# Single-residue changes in a minibinder against an ACT domain-containing protein

## The starting design

The starting design was a helical minibinder of 92 residues, modelled against an ACT domain-containing protein from Verrucomicrobiota. All structures and effects on binding described here were computed, and none was measured.

Target sequence: MTVTEDVSKRRDFVRQFSVMMPNRVGAFSSLSNLLSRREIDVIGLSVQDSRDATVARLIVNDPDGAEELFMEQGIAYTLSELLVVKMKECGDLKKCLNKLYEAETNLDYAFSLMVQHQGHALLALFLEDCEFGASILNRAGLTVVYEDELLR

Starting binder sequence: NSELEAALDTFYPLLKIFLGNPELATSIFREVRSMKTAEEVEEVADEIIEEVKEDLREANEEDEDDDGYIEVVVGIIRNPLDVIAEILREQE

The two are predicted to dock like this:
């Protein structure tokens, strides 16, 4: 039993960094090397190409360290929250999508993390309302993974 | 390369989770793992995606919104292929 209110104990959703990189060879390697030198692991990656630039969507195991690094290096980024769901068995994605659709919650995009949790794949979902999405999926028996479970 | 291995290590479980045919999942994984260049991955990516779509259509014939679900799964499977290609391109 806690003596504090639940709002002070809210678990954080997973942070995604969106980093715009020039469309040139070595841009991703340079970013990866910067993170590696600070012992920051990329645990999720999605690449969105356009004619003028590549946007790297990153999930890392030390988001505070990554933000500090990006600010130090003058790297432009934006932050988003992601709802991360564990895929324990066949059909979990369909259940996930059906429950979100029934609740009229739009899924903008999804991608897998590069790490597993207890041998299960992790799927990152970009939603307008992560709190509501988490409520829907947890009540459906799906497992939501929060940021503190992915930190180093 | 540790980034390439991480991308491959997550790709196979995704195939096993989403595909109804485990032999197809293993076949796709072995093919992609054997590739050495971004061009190789990019040349077969469309074929792989079509195989995934066919597998999903067969497994989900009764779903009223098959196209929506299939498009989401395709995007999820396509992402690690794109990541693998990008990693290979930067090694070239």

The binder met the target mainly through its first and fourth helices. On helix 1, Glu3 hydrogen-bonded to target Ser32, while Thr10, Leu14 and Phe18 rested against target Met114, Ser112 and Leu93, respectively. Binder Asn60 and Asp63 engaged target Lys94. Helix 4 ran from the target helix bearing Leu93 and Leu97, across the strands bearing Ala110 and Leu45, to Phe28 and Ser29.

Each mutant carried one change and was compared with the template, meaning the best design up to that point.

## Tyrosine 69 to histidine

Changing tyrosine 69 to histidine, in helix 4, was predicted to disfavor binding. Tyr69 had lain against target Leu93, Lys94 and Leu97. Of these, histidine kept only Leu97, and it added a hydrogen bond to target Asn98. That bond apparently did not make up for a smaller, more polar ring covering less of the target helix.

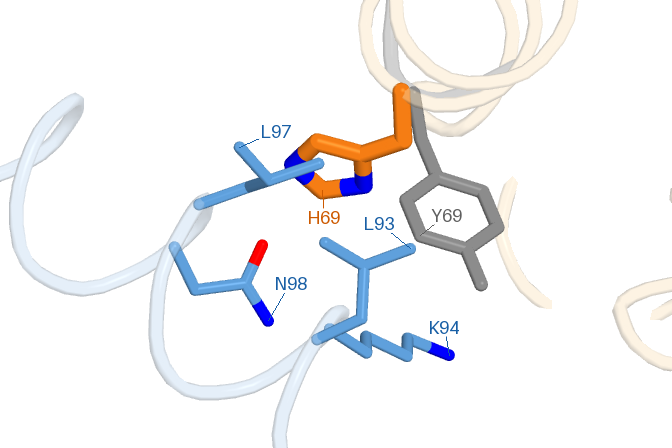
Tyrosine 69 to histidine beside target Leu93, Lys94, Leu97 and Asn98, with the old side chain gray, the new one orange and target residues blue. Each close-up shows one of several predicted models, with close polar atoms joined by dashes; the discussion ignores those that don't recur across predictions.

## Glutamate 90 to alanine

After the change of glutamate 90 to alanine, the binder was expected to hold the target about as tightly as the template did. Near the end of helix 4, Glu90 had touched target Gly26, Phe28 and Ser29 and hydrogen-bonded to the backbone of the latter two. Alanine reached only Ser29. The lost bonds probably offered little net benefit, since water can supply similar ones.

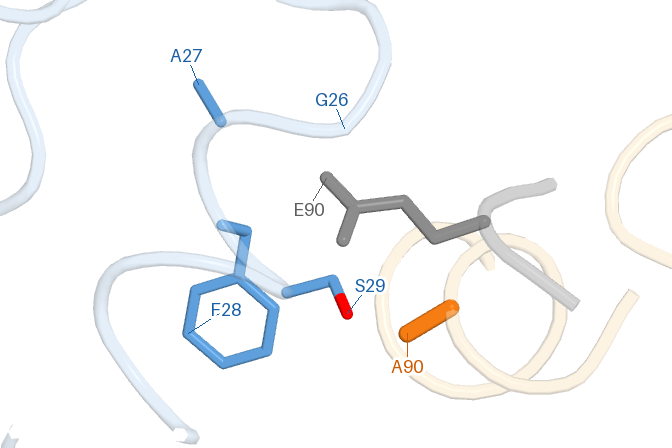
Glutamate 90 to alanine, with target Gly26, Ala27, Phe28 and Ser29.

## Asparagine 79 to leucine

In this binder, changing asparagine 79 to leucine sharply reduced predicted binding. From the middle of helix 4, Asn79 had hydrogen-bonded to target Ser46 and the backbone of Leu45 while lying against Phe111. The mutant could not be placed reliably on the target, so its contacts were unknown. Leucine is similar in size but lacks the amide, suggesting that those hydrogen bonds helped locate the helix.

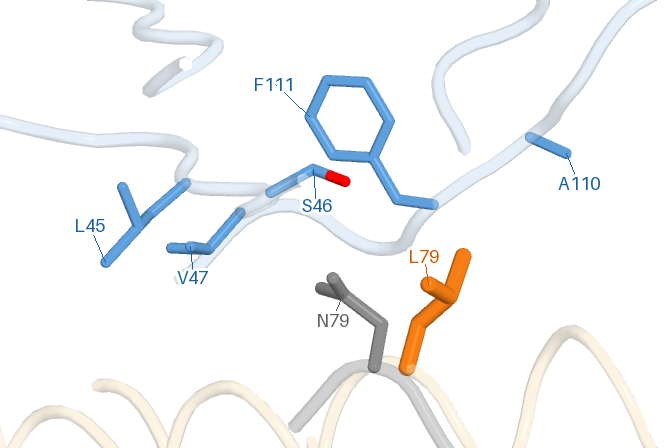
Asparagine 79 to leucine, with target Leu45, Ser46, Val47, Ala110 and Phe111.

## Valine 72 to aspartate

Set against the template, the valine 72 to aspartate mutant was predicted to bind less well. Val72, in helix 4, had nestled against target Leu97 and Leu107. Aspartate retained only Leu97, and farther along, binder Glu90 lost touch with target Ser29. A carboxylate beside leucines gives up water without gaining a polar partner, which plausibly explained the decline.

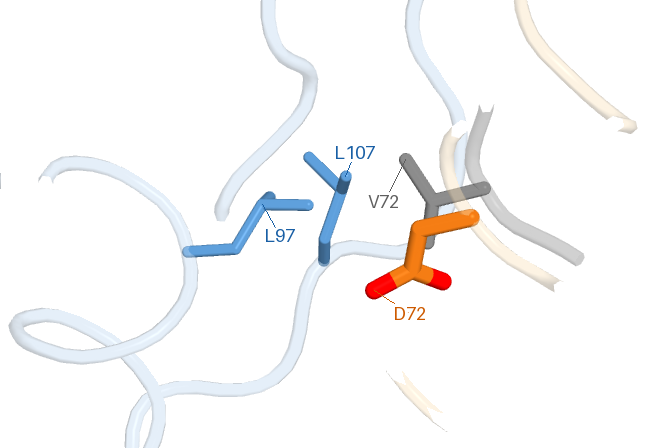
Valine 72 to aspartate, with target Leu97 and Leu107.

## Glutamate 90 to asparagine

With glutamate 90 changed to asparagine, predicted engagement with the target remained steady. The shorter, neutral side chain touched target Phe28 but made neither of the backbone hydrogen bonds, while binder Val72 gained contact with target Leu93. As with alanine, the glutamate's charge and bonds appeared dispensable. The starting design remained the template.

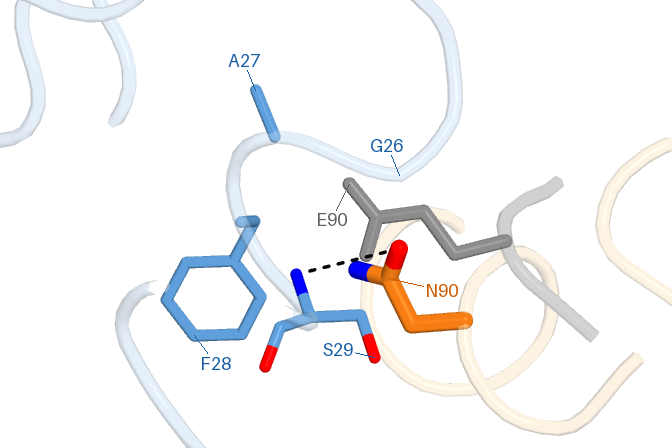
Glutamate 90 to asparagine, shown near target Gly26, Ala27, Phe28 and Ser29.

## Isoleucine 76 to alanine

Carrying the change of isoleucine 76 to alanine, the binder formed a much weaker predicted interaction than the template. Ile76, in helix 4, had filled a hydrophobic patch formed by target Leu93, Ala110 and Leu123. No dependable binding arrangement emerged for the mutant. A lone methyl group probably left this central patch unfilled.

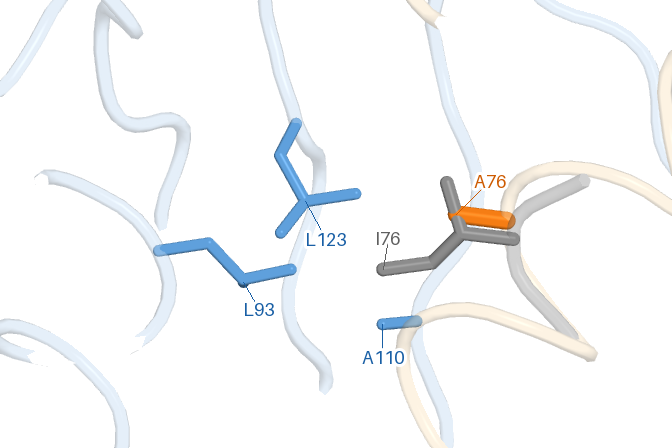
Isoleucine 76 to alanine, with target Leu93, Ala110 and Leu123.

## Aspartate 63 to glutamate

Changing aspartate 63 to glutamate, in the loop before helix 4, had a neutral influence on computed binding. Asp63 had formed a salt bridge with target Lys94, whereas the longer glutamate made no persistent contact with the target. This ion pair therefore seemed to contribute little, as is common for those exposed to water.

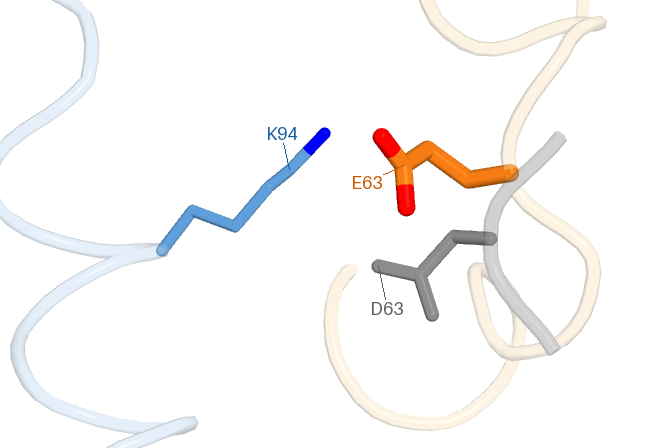
Aspartate 63 to glutamate, with target Lys94.

## Glutamate 3 to methionine

After the change of glutamate 3 to methionine, the binder was predicted to hold the target far more tightly than the template did. At the start of helix 1, a hydrogen bond to target Ser32 gave way to contact with the ring of target Phe28. The gain could have come from that nonpolar contact or from removing a charge beside a largely hydrophobic surface, and this mutant alone could not separate the two. It became the template.

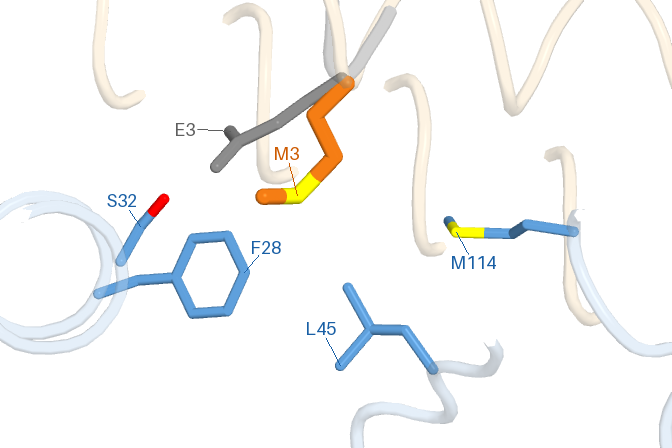
Glutamate 3 to methionine, with target Phe28, Ser32, Leu45 and Met114.

## Asparagine 79 to lysine

Changing asparagine 79 to lysine greatly reduced predicted binding. Lysine lay against target Ala110 and Phe111 but made neither hydrogen bond to Leu45 or Ser46. The template's salt bridge from binder Asp66 to target Lys94 also disappeared, as did the contact of binder Val72 with target Leu107. Together with the leucine result, this suggested that the site needed the short amide's particular hydrogen-bonding geometry.

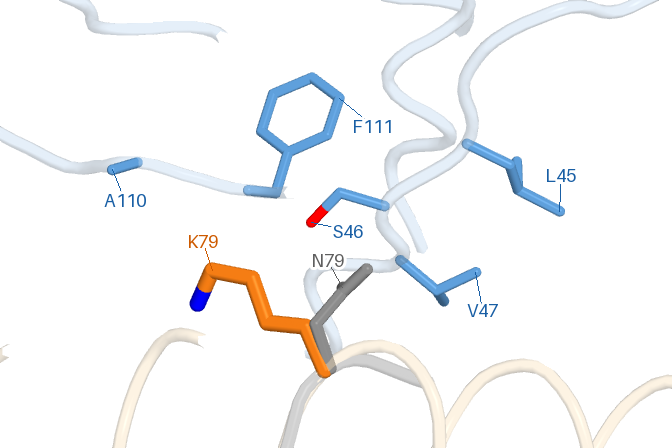
Asparagine 79 to lysine, with target Leu45, Ser46, Val47, Ala110 and Phe111.

## Methionine 3 to leucine

Compared with the template, the methionine 3 to leucine mutant was computed to be about equivalent. Leucine touched target Val42 and Met114 instead of Phe28. The position evidently accepted another uncharged side chain, and contact with Phe28 did not appear essential. Met3 was retained.

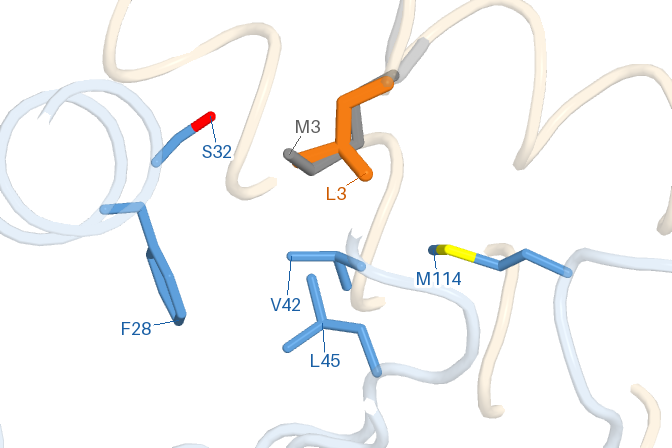
Methionine 3 to leucine, with target Phe28, Ser32, Val42, Leu45 and Met114.

## Valine 73 to aspartate

With valine 73 changed to aspartate, predicted engagement with the target faded markedly. Val73, in helix 4, had only grazed target Leu93, and aspartate only grazed Leu97, but the binder shifted on the target. Binder Tyr69 left target Leu93 and Lys94 for Tyr101, and the salt bridge between binder Asp66 and target Lys94 broke. The valine's slight contact did not explain so large an effect; the new charge may have disturbed the nonpolar packing that positioned the helix.

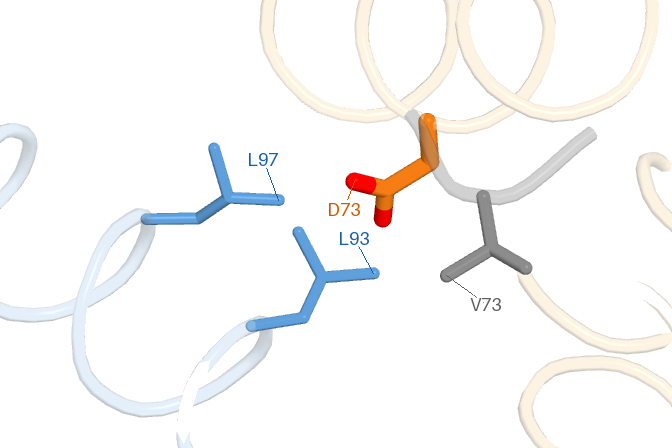
Valine 73 to aspartate, with target Leu93 and Leu97.

## Alanine 7 to phenylalanine

Carrying the change of alanine 7 to phenylalanine, the binder formed a predicted interaction that roughly matched the template's. Ala7, in helix 1, had made only glancing contact with target Met114, whereas the ring settled against both Met114 and Leu45. There was room for the bulk, but the contacts did not show why it brought no benefit. The change was not kept.

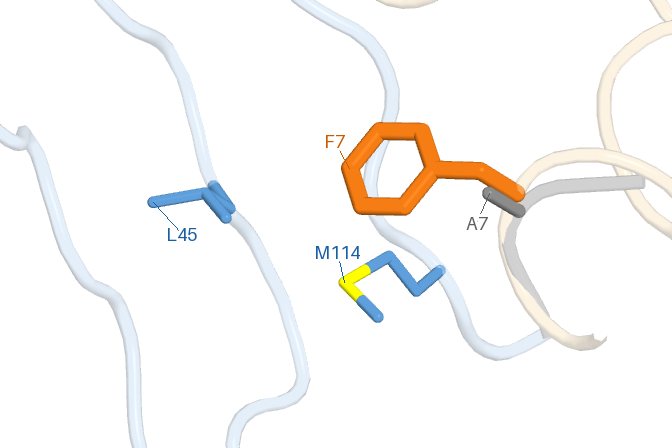
Alanine 7 to phenylalanine, with target Leu45 and Met114.

## Tyrosine 69 to phenylalanine

Changing tyrosine 69 to phenylalanine had no clear influence on predicted binding. Both rings lay against target Leu93 and Lys94, and in the mutant binder Ile17 also reached target Glu89. Given the histidine result, the six-membered aromatic ring seemed to matter more than the hydroxyl. Tyr69 stayed in the template.

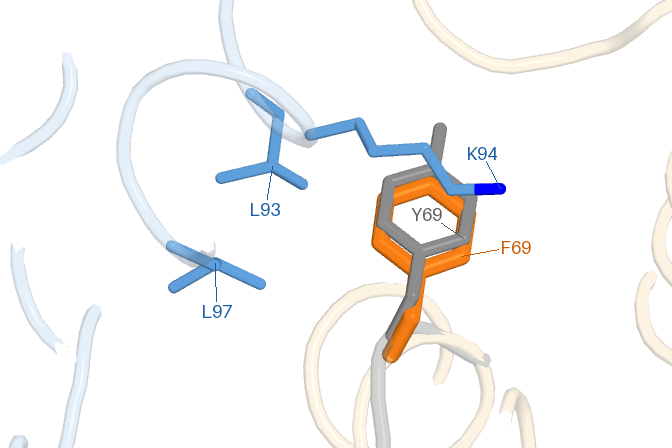
Tyrosine 69 to phenylalanine, with target Leu93, Lys94 and Leu97.

## Glycine 75 to glutamate

After the change of glycine 75 to glutamate, the binder was expected to hold the target more tightly than the template did. Gly75, in helix 4, had made no lasting contact. Glutamate lay along target Tyr109 and hydrogen-bonded to the backbone of Ala110, so this carboxylate had a polar partner. Replacing glycine may also have steadied the helix. The mutant, which included Met3, became the template.

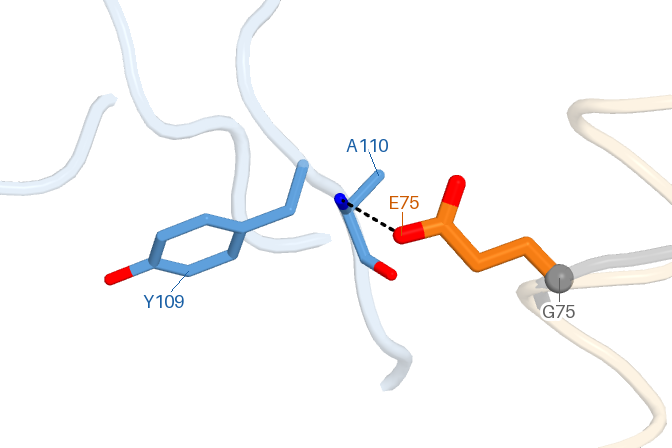
Glycine 75 to glutamate, with target Tyr109 and Ala110.

## Glycine 68 to arginine

In this binder, changing glycine 68 to arginine left computed binding essentially unaltered. Gly68, early in helix 4, had no consistent contact with the target, and arginine merely brushed target Leu107. Binder Thr10 and Glu90 lost their contacts with target Val115 and Ser29, respectively. The long side chain apparently found no useful partner, and it was not carried forward.

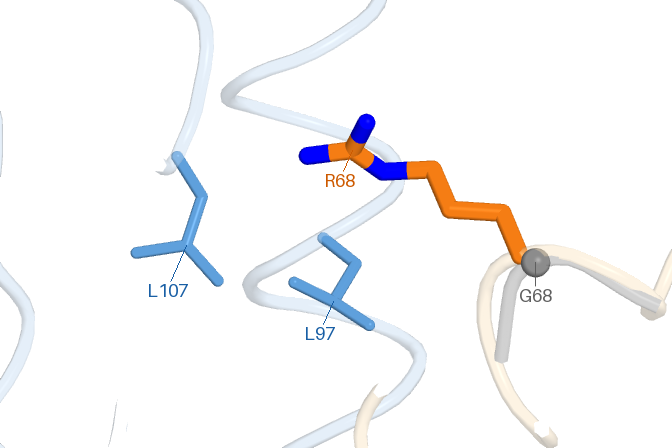
Glycine 68 to arginine, with target Leu97 and Leu107.

## Methionine 3 to asparagine

Against the template, the methionine 3 to asparagine mutant was predicted to bind about equally well. In this template, Met3 had touched target Phe28, Val42 and Met114. Asparagine gave up those contacts and hydrogen-bonded to Ser32, as the original glutamate had. Since methionine, leucine and asparagine all fared alike, the earlier gain probably owed more to removing glutamate and its charge than to adding hydrophobic contact. Met3 was again retained.

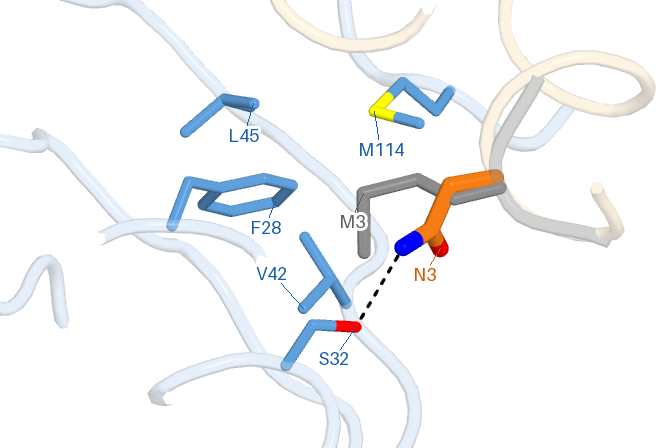
Methionine 3 to asparagine, with target Phe28, Ser32, Val42, Leu45 and Met114.

## Glutamate 90 to methionine

With glutamate 90 changed to methionine, predicted engagement with the target strengthened. In this template, Glu90 had hydrogen-bonded to the backbone of target Gly26 and touched Phe28 and Ser29. Methionine lost that bond but extended along the target helix over Phe28, Ser29 and Ser32. Alanine and asparagine had removed the charge without benefit, albeit in an earlier template, so the gain probably came from a long nonpolar side chain covering this surface. The mutant became the template.

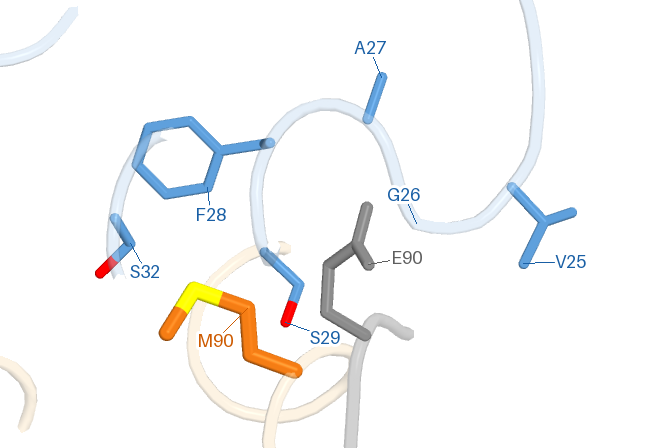
Glutamate 90 to methionine, with target Gly26, Phe28, Ser29 and Ser32.

## Tyrosine 69 to histidine in the Met3, Glu75, Met90 template

Carrying the change of tyrosine 69 to histidine, this binder formed a weaker predicted interaction than the template. Tyr69 had covered target Leu93 and Lys94, whereas histidine touched Lys94 and Leu97. Binder Asn60 lost its hydrogen bond to target Lys94, while binder Asp9 gained a backbone hydrogen bond with target Gln116. Both histidine mutants lost the contact with Leu93 that phenylalanine preserved, making it a likely cause of the decline.

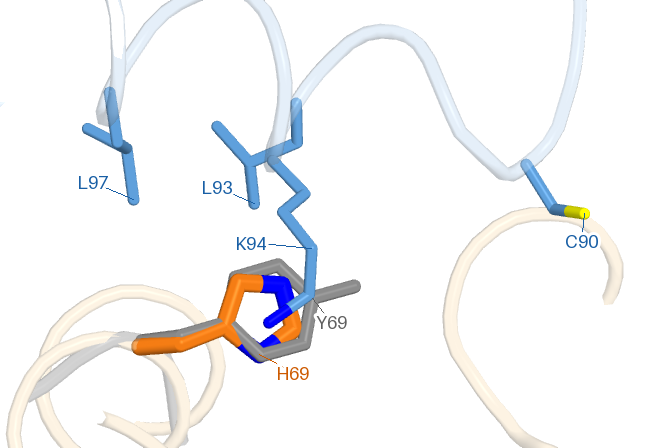
Tyrosine 69 to histidine, with target Cys90, Leu93, Lys94 and Leu97.

## The final design and what the target favors

The best design overall combined glutamate 3 to methionine, glycine 75 to glutamate and glutamate 90 to methionine. It was predicted to bind far better than the starting design, and its interface was modelled with confidence.

Final binder sequence: NSMLEAALDTFYPLLKIFLGNPELATSIFREVRSMKTAEEVEEVADEIIEEVKEDLREANEEDEDDDGYIEVVVEIIRNPLDVIAEILRMQE

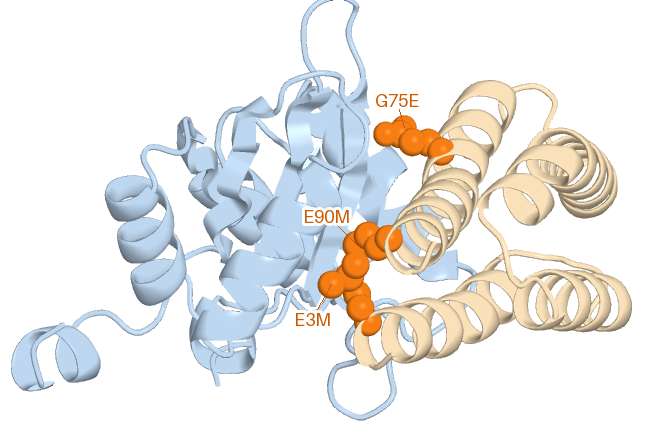
The final complex, with the target pale blue, the binder pale orange and the side chains that differ from the start as orange spheres.

The predictions favored an interface carried by helix 4. Its centre needed a bulky hydrophobic side chain at binder position 76, against target Leu93, Ala110 and Leu123, and asparagine at 79, bonding to target Leu45 and Ser46. Beside these, the models preferred tyrosine or phenylalanine at 69 and nonpolar valines at 72 and 73, facing target Leu93 and Leu97.

Predicted binding improved with glutamate at binder position 75, reaching the backbone of target Ala110, with methionine at 90, lying over target Phe28, Ser29 and Ser32, and with an uncharged residue at 3. The changes tried at 7, 63 and 68 made little difference.

The predictions argued against glutamate at 3, histidine at 69, aspartate at 72 or 73, shrinking the side chain at 76, and replacing the amide at 79 with leucine or lysine.